# Shaping a nanobody against inositol-phosphate phosphatase

The target is inositol-phosphate phosphatase from Berkelbacteria bacterium.

Target sequence: MAVDLQTRLQVAKQASFISGDELRRQFEGEWHKGDRDKGVLEADRVSREAIRIFLSQVYPREVIWGKQMGEAPASPSFWVVDSLNGAENFATGDEHFATTVAWVENGEPLVGVVSVPSKRCLYTAIKGGGAFFQDTRLTARTTSRLEDSYVLTGFGHGAGRDRGFEAAMLIKDKVRQLKTREAPALEICSVAAGIHDAFLHFDLQPWEWVAARLILEEAGGKLTDINNQPMKLKSRAALASNGKLHAELTQLLGGHA

Starting nanobody, numbered sequentially along the chain: QVQLQESGGGLVQAGGSLRLSCAASRSISSFYMMNWYRQPPGMQRELVATIFGNGGAIYADSVKGRFTISRDRARNTVYLQMNSLKPEDTGVYYCNAAKINLGRPDVDHYWGQGTQVTVSS

Structure prediction before any mutation:
């Protein structure tokens, strides 16, 4: 039996709320003065388990996947969860972190939530229903010239890190401003919200972009790999943009592999 | 420890309406899910509707469009408005609260005693 997408959106919102309660509680603790790595891992683990248990209570037979949950599912339908996107920010006391929850069918995100626990706010989308921040419909900016653009980048810690710095060097004199905030889900949502014009990253996991991709697409933006090809679950490099800048950015970045 | 008390059941003609109430002995704000289940005669208990802490709701297919679940946080009460009732809606209706324990992830369930709903044809 198909579950309607509005019902799934309500479930995804509640899952993000549960995670947010726990993340806020732990964010205010004293652990950051001690072993930061253990503290952030514990916050992430507890929040992740709470989401998993909640979703399993509501949908006992559905597959739940995400950070630290093994290989990508063979099932055509599953939940994709990142309880703590921006873990390094969390570890240092920076409020710029998120929880993400998405429902995927046949490779397509149909429901997406990216919550901002520190502000008790959230970005949402249903495929075909538009993108929202709280109750406000989102529309990406219409910046069409790269020299006028506000661009975000991130670097991560993995194999794509060097490519990230190389990409930053390629574009540093071509954009109006280049910034990094190191919470990829929120950076993609900022493009959807018309705050920034593009975001690029070479070291992403699926749970960092799947929910945010839907939100961006429903706001009129575009998310692809760096060669302007559709993202796959194994993809690690991504370009998010307002759409107007996409071809120019992929030309600059994707042709040098 | 929470106690749940259902009320509002009874006998009604097909096509009629009933409103069930579930009063909780303490605040329901700590429960991430409040549920209505029903047990038809000779059958297993089945989920009818759920309301989440954020106010979102889900329904079994058999009642969607006819039943509405709601909550009043100030009165610690959950309601089930049942419209366009059918004989197959007959059964004992149970209120259920589910609490997710974040420090040790598991689920505690609290049940009411049930209220009989009988829909005559």
């Amino acid at each position: 039996m198909a579950v309607d997408l509005q019902t799934r959106l309500q479930v995804a919102k509640q899952a993000s709320f549960i995670s947010g309660d726990e993340l806020r509680r732990q964010f205010e603790g004293e652990w950051h003065k001690g072993d930061r790595d253990k503290g952030v891992l514990e916050a992430d683990r507890v929040s992740r388990e709470a989401i998993r248990i909640f979703l399993s209570q509501v949908y006992p037979r559905e597959v739940i996947w995400g950070k630290q949950m093994g290989e990508a599912p063979a099932s055509p339908s599953f939940w994709v969860v990142d309880s703590l996107n921006g873990a390094e920010n969390f570890a240092t006391g920076d409020e710029h972190f998120a929880t993400t929850v998405a429902w995927v069918e046949n490779g397509e995100p149909l429901v997406g939530v990216v919550s901002v626990p520190s502000k008790r706010c959230l970005y949402t989308a249903i495929k075909g229903g538009g993108a929202f921040f709280q109750d406000t419909r989102l529309t990406a900016r219409t910046t069409s010239r790269l020299e006028d653009s506000y661009v975000l980048t991130g670097f991560g810690h993995g194999a794509g890190r060097d490519r990230g710095f190389e990409a930053a060097m390629l574009i540093k004199d071509k954009v109006r401003q280049l910034k990094t905030r190191e919470a990829p889900a929120l950076e993609i949502c900022s493009v959807a919200a018309g705050i920034h014009d593009a975001f690029l990253h070479f070291d992403l996991q699926p749970w960092e972009w799947v929910a945010a991709r839907l939100i961006l697409e429903e706001a009129g933006g575009k998310l692809t790999d760096i060669n302007n090809q559709p993202m796959k679950l194994k993809s690690r490099a991504a370009l998010a943009s307002n759409g107007k800048l996409h071809a120019e950015l992929t030309q600059l970045l994707g042709g040098h592999a | 420890q929470v106690q749940l008390q259902e009320s509002g059941g009874g006998l009604v003609q097909a096509g009629g309406s009933l409103r069930l109430s579930c009063a909780a002995s303490r605040s329901i704000s700590s429960f991430y899910m409040m549920n209505w289940y029903r047990q038809p005669p000779g059958m297993q208990r089945e989920l009818v509707a759920t309301i989440f802490g954020n106010g979102g709701a889900i329904y079994a297919d058999s009642v969607k469009g006819r039943f509405t679940i709601s909550r009043d946080r100030a009165r610690n009460t959950v309601y089930l408005q049942m419209n366009s009732l059918k004989p197959e809606d007959t059964g004992v209706y149970y209120c259920n609260a589910a609490k997710i324990n974040l420090g040790r992830p598991d689920v505690d369930h609290y049940w009411g005693q049930g209220t009989q709903v009988t829909v005559s044809s």

Every structure here is generated by a model, and every effect on binding is predicted from those structures rather than measured.

## The CDR3 loop, near the target's Glu22 and Glu49

The first design swaps in L102H and ranks far worse than the start. In CDR3, the nanobody's Leu102 rests against the target's Glu22 and Ala50. With histidine there, the model cannot place the nanobody reliably. A polar ring may be a poor substitute for leucine against the small, nonpolar alanine.

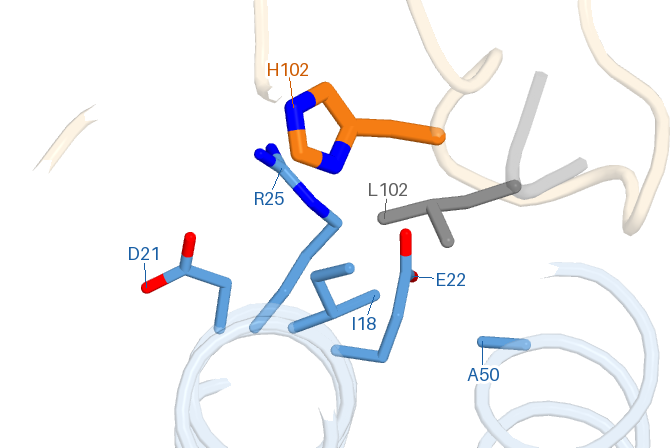
L102H beside the target's Glu22 and Ala50, with the old side chain in gray, the new one in orange and target residues in blue. Here and below, any dashes link polar atoms that lie close in one sampled model; the text counts only contacts that most of the models share.

Further along the loop, P105R leaves predicted affinity about level. Pro105 lies against the target's Glu49, which might seem to invite a positive charge, but the arginine ends up near the like-charged Arg45 of the target. Elsewhere, the nanobody's Leu102 picks up Glu49, while its Met33 and Phe52 let go of the target's Phe54 and Val58, respectively. The starting design remains the running best.

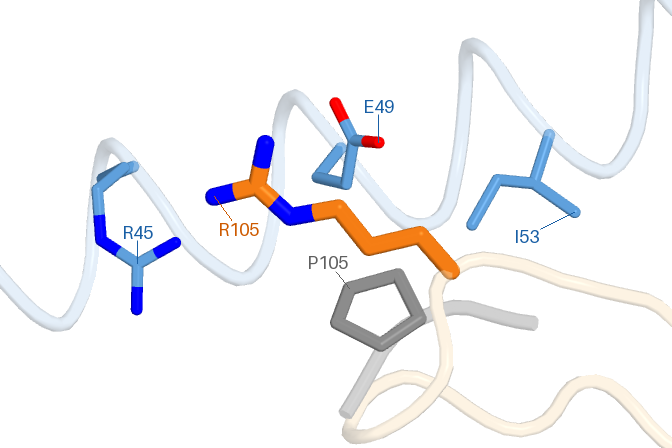
P105R with the target's Arg45, Glu49 and Ile53.

## The helix bearing Gln14 and Ile18

With Y32H in CDR1, the design is predicted to bind far more tightly. Tyr32 leans on the target's Ile18. His32 keeps that contact and adds a backbone hydrogen bond with the target's Gln14. The smaller ring may let the loop settle closer to the helix. This design becomes the running best.

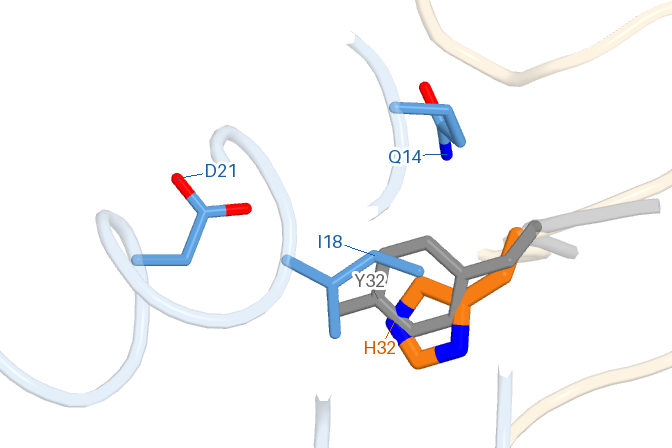
Y32H with the target's Gln14, Ile18 and Asp21.

The CDR2 pair F52Y/G56Y makes the modelled interface deteriorate sharply. Phe52 sits among the target's Val11, Gln14 and Phe54, while Gly56 only grazes the target's Gln10. No dependable pose emerges for the variant. A hydroxyl in a largely greasy patch could be costly, as could a large ring in place of glycine, and this design cannot separate the two.

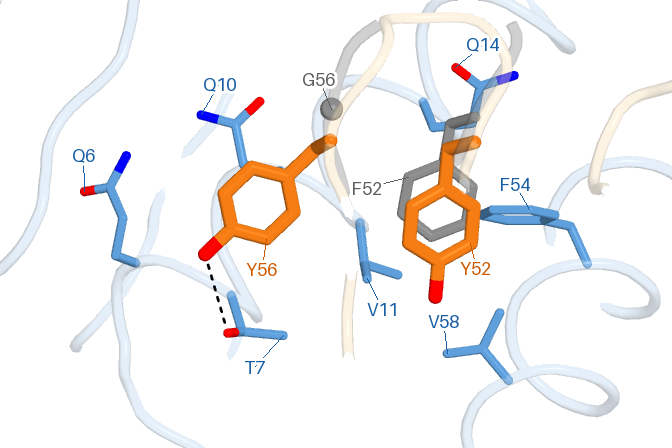
F52Y/G56Y with target residues including Gln10, Val11, Gln14 and Phe54.

## Around the target's Ile18, Ile53 and Phe54

Predicted affinity falls steeply with I100W. In CDR3, Ile100 nestles against the target's Ile18, Ile53 and Phe54. Tryptophan keeps these partners, reaches Ala50 and Gln57, and hydrogen-bonds to the backbone of Ala50.

The surroundings shift, however. The nanobody's Leu102 leaves the target's Glu22 and Ala50 for Asp21 and Arg25, its Gly103 forms a backbone hydrogen bond with Glu22, and its Asn54 stops packing against Gln14. The bulky ring seems to win its contacts by displacing the rest of the interface.

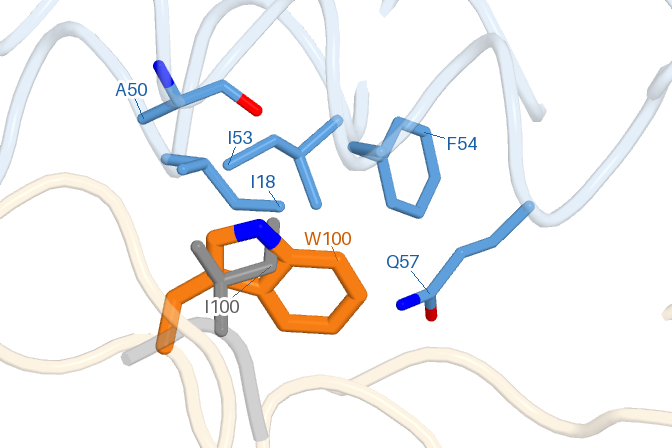
I100W among the target's Ile18, Ala50, Ile53, Phe54 and Gln57.

Back in CDR2, F52N/G53Y ranks far below the running best, and its pose is uncertain. Asparagine removes the ring that covers the target's Val11 and Phe54, while tyrosine adds bulk where Gly53 just brushes the target's Gln14. Lost nonpolar packing and crowding are both plausible causes.

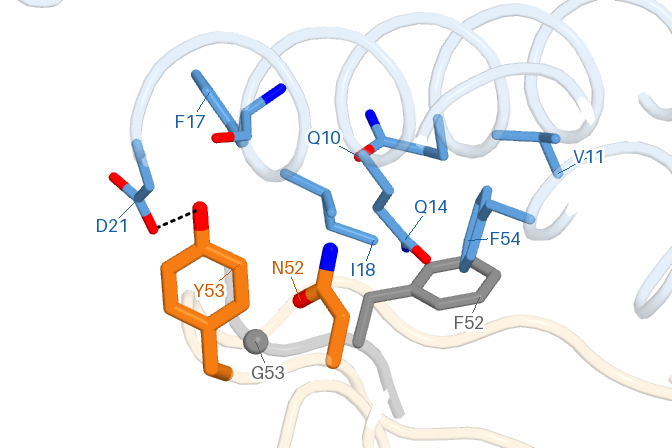
F52N/G53Y with target residues including Val11, Gln14, Phe17 and Phe54.

The CDR1 design H32I/M33F is expected to bind much more weakly. In the running best, His32 engages the target's Gln14 and Ile18, and Met33 lies across its Phe54 and Gln57. The variant finds no convincing placement. A branched residue replacing a flat ring, or a rigid ring replacing flexible methionine, could each spoil the fit.

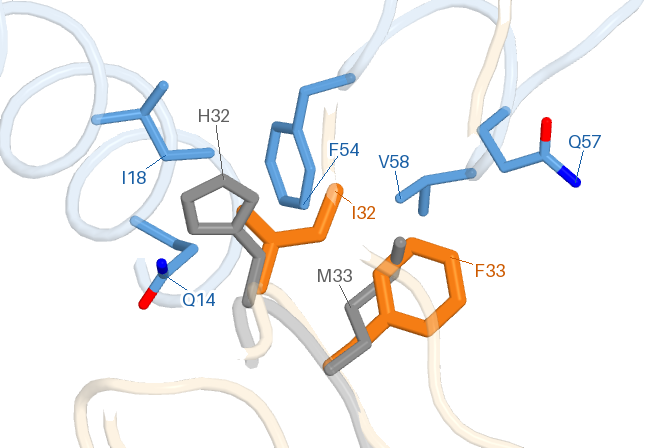
H32I/M33F with the target's Gln14, Ile18, Phe54, Gln57 and Val58.

## From Thr7 across to Glu22 and Ala50

I58V/D106L ranks far worse. In CDR2, Val58 still touches the target's Thr7, as isoleucine does. In CDR3, Asp106 skims the target's Ile53, whereas Leu106 has no consistent partner, and the neighboring Pro105 loses its hold on Ile53. These modest changes do not account well for so large a drop, and neither swap can be singled out.

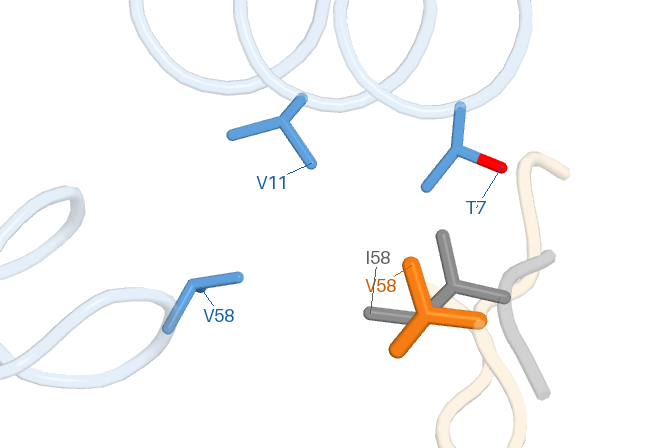
I58V with the target's Thr7, Val11 and Val58.

With I100E/L102Y, predicted affinity drops heavily and the model settles on no clear pose. Glutamate brings a charge to Ile100's nonpolar site among the target's Ile18, Ile53 and Phe54. Tyrosine needs more room than Leu102, which fits against the target's Glu22, Glu49 and Ala50. Either could be responsible.

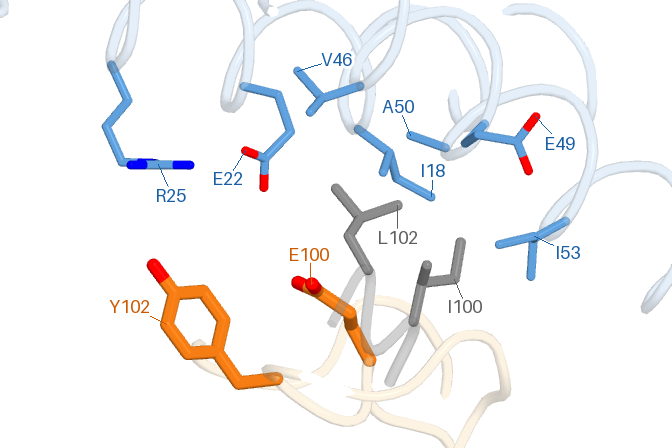
I100E/L102Y laid onto the earlier design's pose, with target residues including Ile18, Glu22, Ala50 and Ile53.

The opposite charge, I100R, also ranks far worse, again without a trustworthy pose. This time the swap stands alone. The target's Ile18, Ile53 and Phe54 offer nothing to neutralize arginine, so its charge and length probably both count against it.

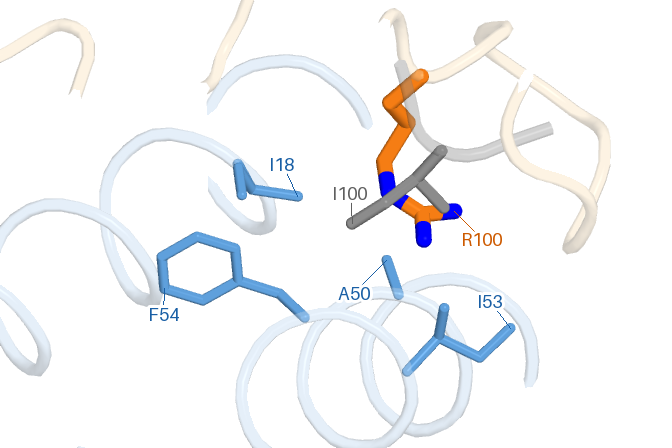
I100R with the target's Ile18, Ala50, Ile53 and Phe54.

## CDR1 between Gln14 and Phe54

The modelled interface deteriorates greatly with H32F. Phe32 retains histidine's contact with the target's Ile18 and the backbone hydrogen bond with Gln14, and the nanobody's Gly53 gains a backbone bond to Gln14 too. But the new ring also reaches the target's Phe54, which the nanobody's Met33 and Ile100 both lose, and Leu102 comes away from the target's Glu22.

The hydrogen bond alone therefore cannot explain histidine's advantage. Since both tyrosine and phenylalanine rank far below it, the site appears to prefer a smaller, polar ring.

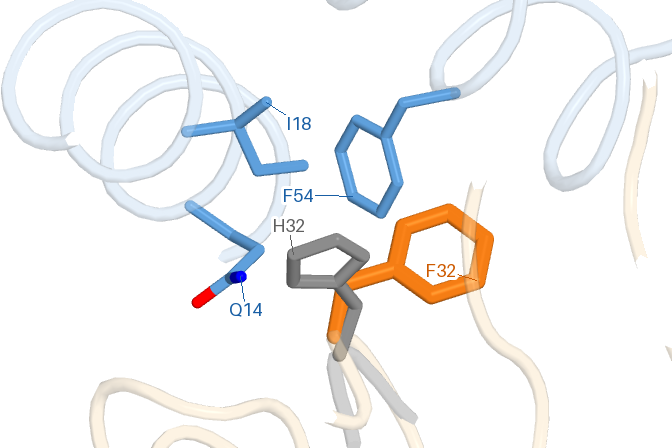
H32F with the target's Gln14, Ile18 and Phe54.

## The rim near Ile53 and Gln57

P105T/H109L, both in CDR3, is predicted to bind more tightly. Pro105 rests on the target's Ile53, while Thr105 makes only glancing contact with Glu49, Arg52 and Ile53. Position 109 hardly reaches the target's Gln57 as either histidine or leucine.

The gains appear elsewhere: the nanobody's Met33 meets the target's Val58, and its Phe52 and Ile58 meet Gln10. This suggests a small adjustment in how the whole nanobody sits. Both swaps enter the running best.

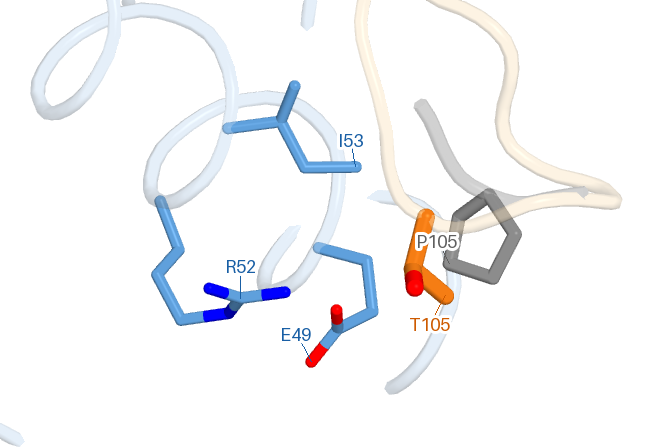
P105T with the target's Glu49, Arg52 and Ile53.

Reversing one of them with L109H lowers predicted affinity. His109 skims the target's Gln57 just as leucine does, yet the newly gained contacts with the target's Val58 and Gln10 disappear. Leu109 thus contributes, apparently indirectly, perhaps through the shape of the loop. It stays, along with Thr105, whose own contribution is unresolved.

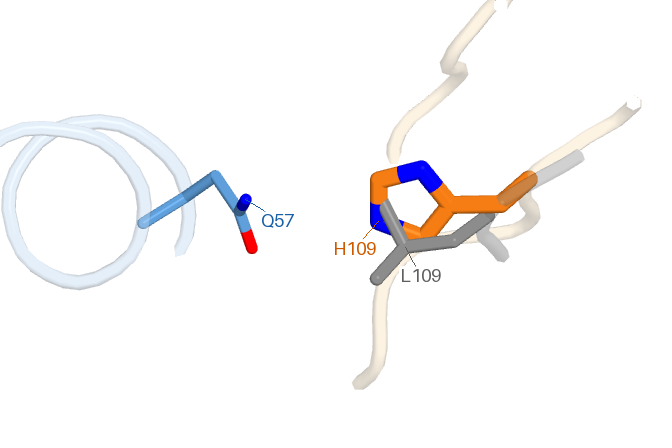
L109H beside the target's Gln57.

## CDR2 along Thr7 to Phe17

With G53S, the modelled interface improves. Gly53 makes only faint contact with the target's Gln14 and Phe17, whereas Ser53 hydrogen-bonds to Gln14. Serine seems small enough to fit while offering the glutamine a polar partner. Although the nanobody's Met33 gives up the target's Val58, this design becomes the running best.

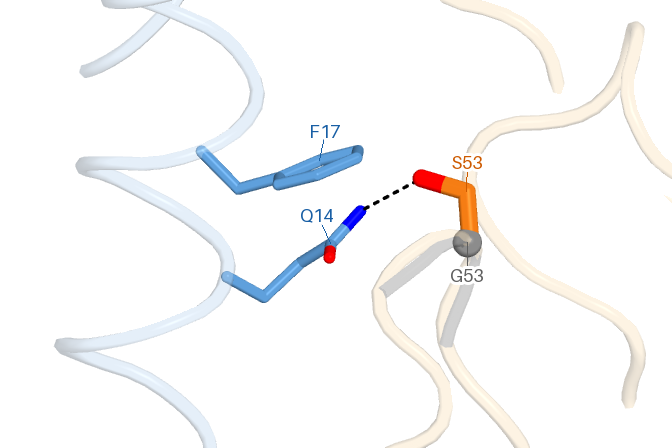
G53S with the target's Gln14 and Phe17.

I58L ranks worse. Ile58 now spans the target's Thr7, Gln10 and Val11. Leucine keeps Thr7 and Gln10 but misses Val11, and the nanobody's Met33 slips off the target's Phe54. The two side chains are the same size, so the position of the branch probably matters.

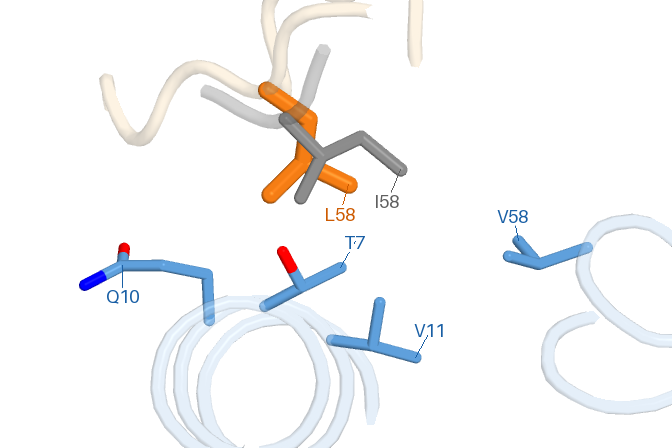
I58L with the target's Thr7, Gln10, Val11 and Val58.

## The nonpolar patch beneath CDR3

The I100Y design is predicted to bind far more weakly. Tyrosine touches the same target residues as isoleucine: Ile18, Ile53 and Phe54. The nanobody's Thr105 gains the target's Glu49, but its Leu102 loses that residue, its Val107 loses Gln57, and its Asn54 no longer packs against Gln14. As with tryptophan, a large ring seems to be accommodated at the expense of other contacts.

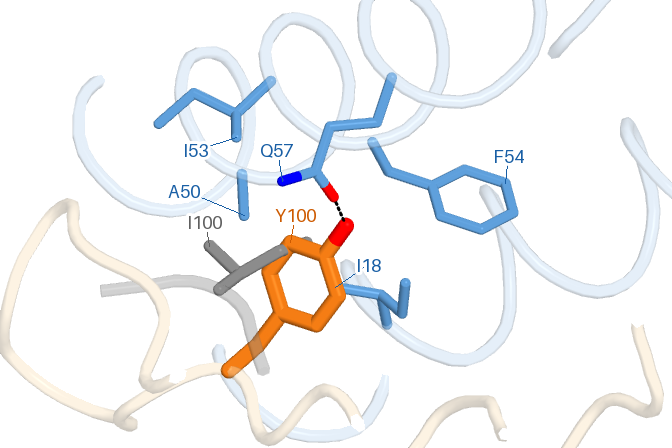
I100Y among the target's Ile18, Ala50, Ile53, Phe54 and Gln57.

## The whole interface

The best design overall carries Y32H/G53S/P105T/H109L. It ranks far better than the start, and its interface is modelled with confidence.

Final nanobody: QVQLQESGGGLVQAGGSLRLSCAASRSISSFHMMNWYRQPPGMQRELVATIFSNGGAIYADSVKGRFTISRDRARNTVYLQMNSLKPEDTGVYYCNAAKINLGRTDVDLYWGQGTQVTVSS

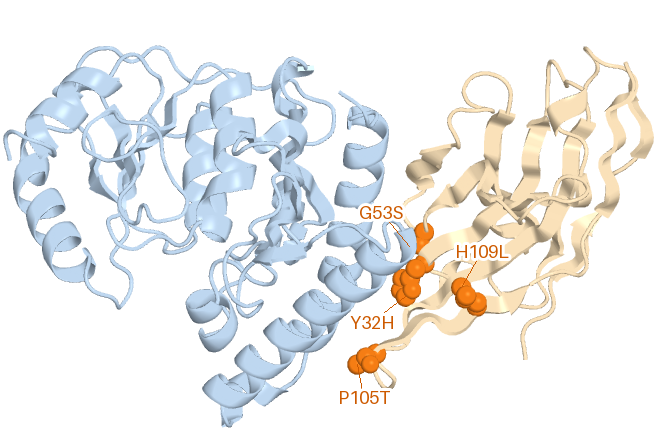
The final complex, with the target in pale blue, the nanobody in pale orange and side chains that differ from the start as orange spheres.

## What this target wants

The predictions favor closely fitted nonpolar side chains across the target's helices. The nanobody's Ile100 covers the target's Ile18, Ile53 and Phe54, and Leu102 fits against Glu22, Glu49 and Ala50. Ile58 spans Thr7, Gln10 and Val11. Phe52 and Met33 flank the target's Phe54, though they are only ever swapped alongside another residue, so their individual preferences are less certain.

Around the target's Gln14, the predictions favor compact polar residues: His32, Ser53 and the unchanged Asn54 all form hydrogen bonds with it through backbone or side chain. At the edges, the nanobody's Lys64 keeps a salt bridge with the target's Asp4, Val107 rests on Gln57, and leucine is preferred to histidine at 109 despite little direct contact.

The models argue against large rings or arginine at nanobody position 100, six-membered rings at 32, histidine at 102 and leucine at 58. Arginine at 105 brings no predicted benefit beside the target's Arg45. On this surface, a side chain that adds contacts of its own can still lower predicted affinity when the rest of the interface shifts around it.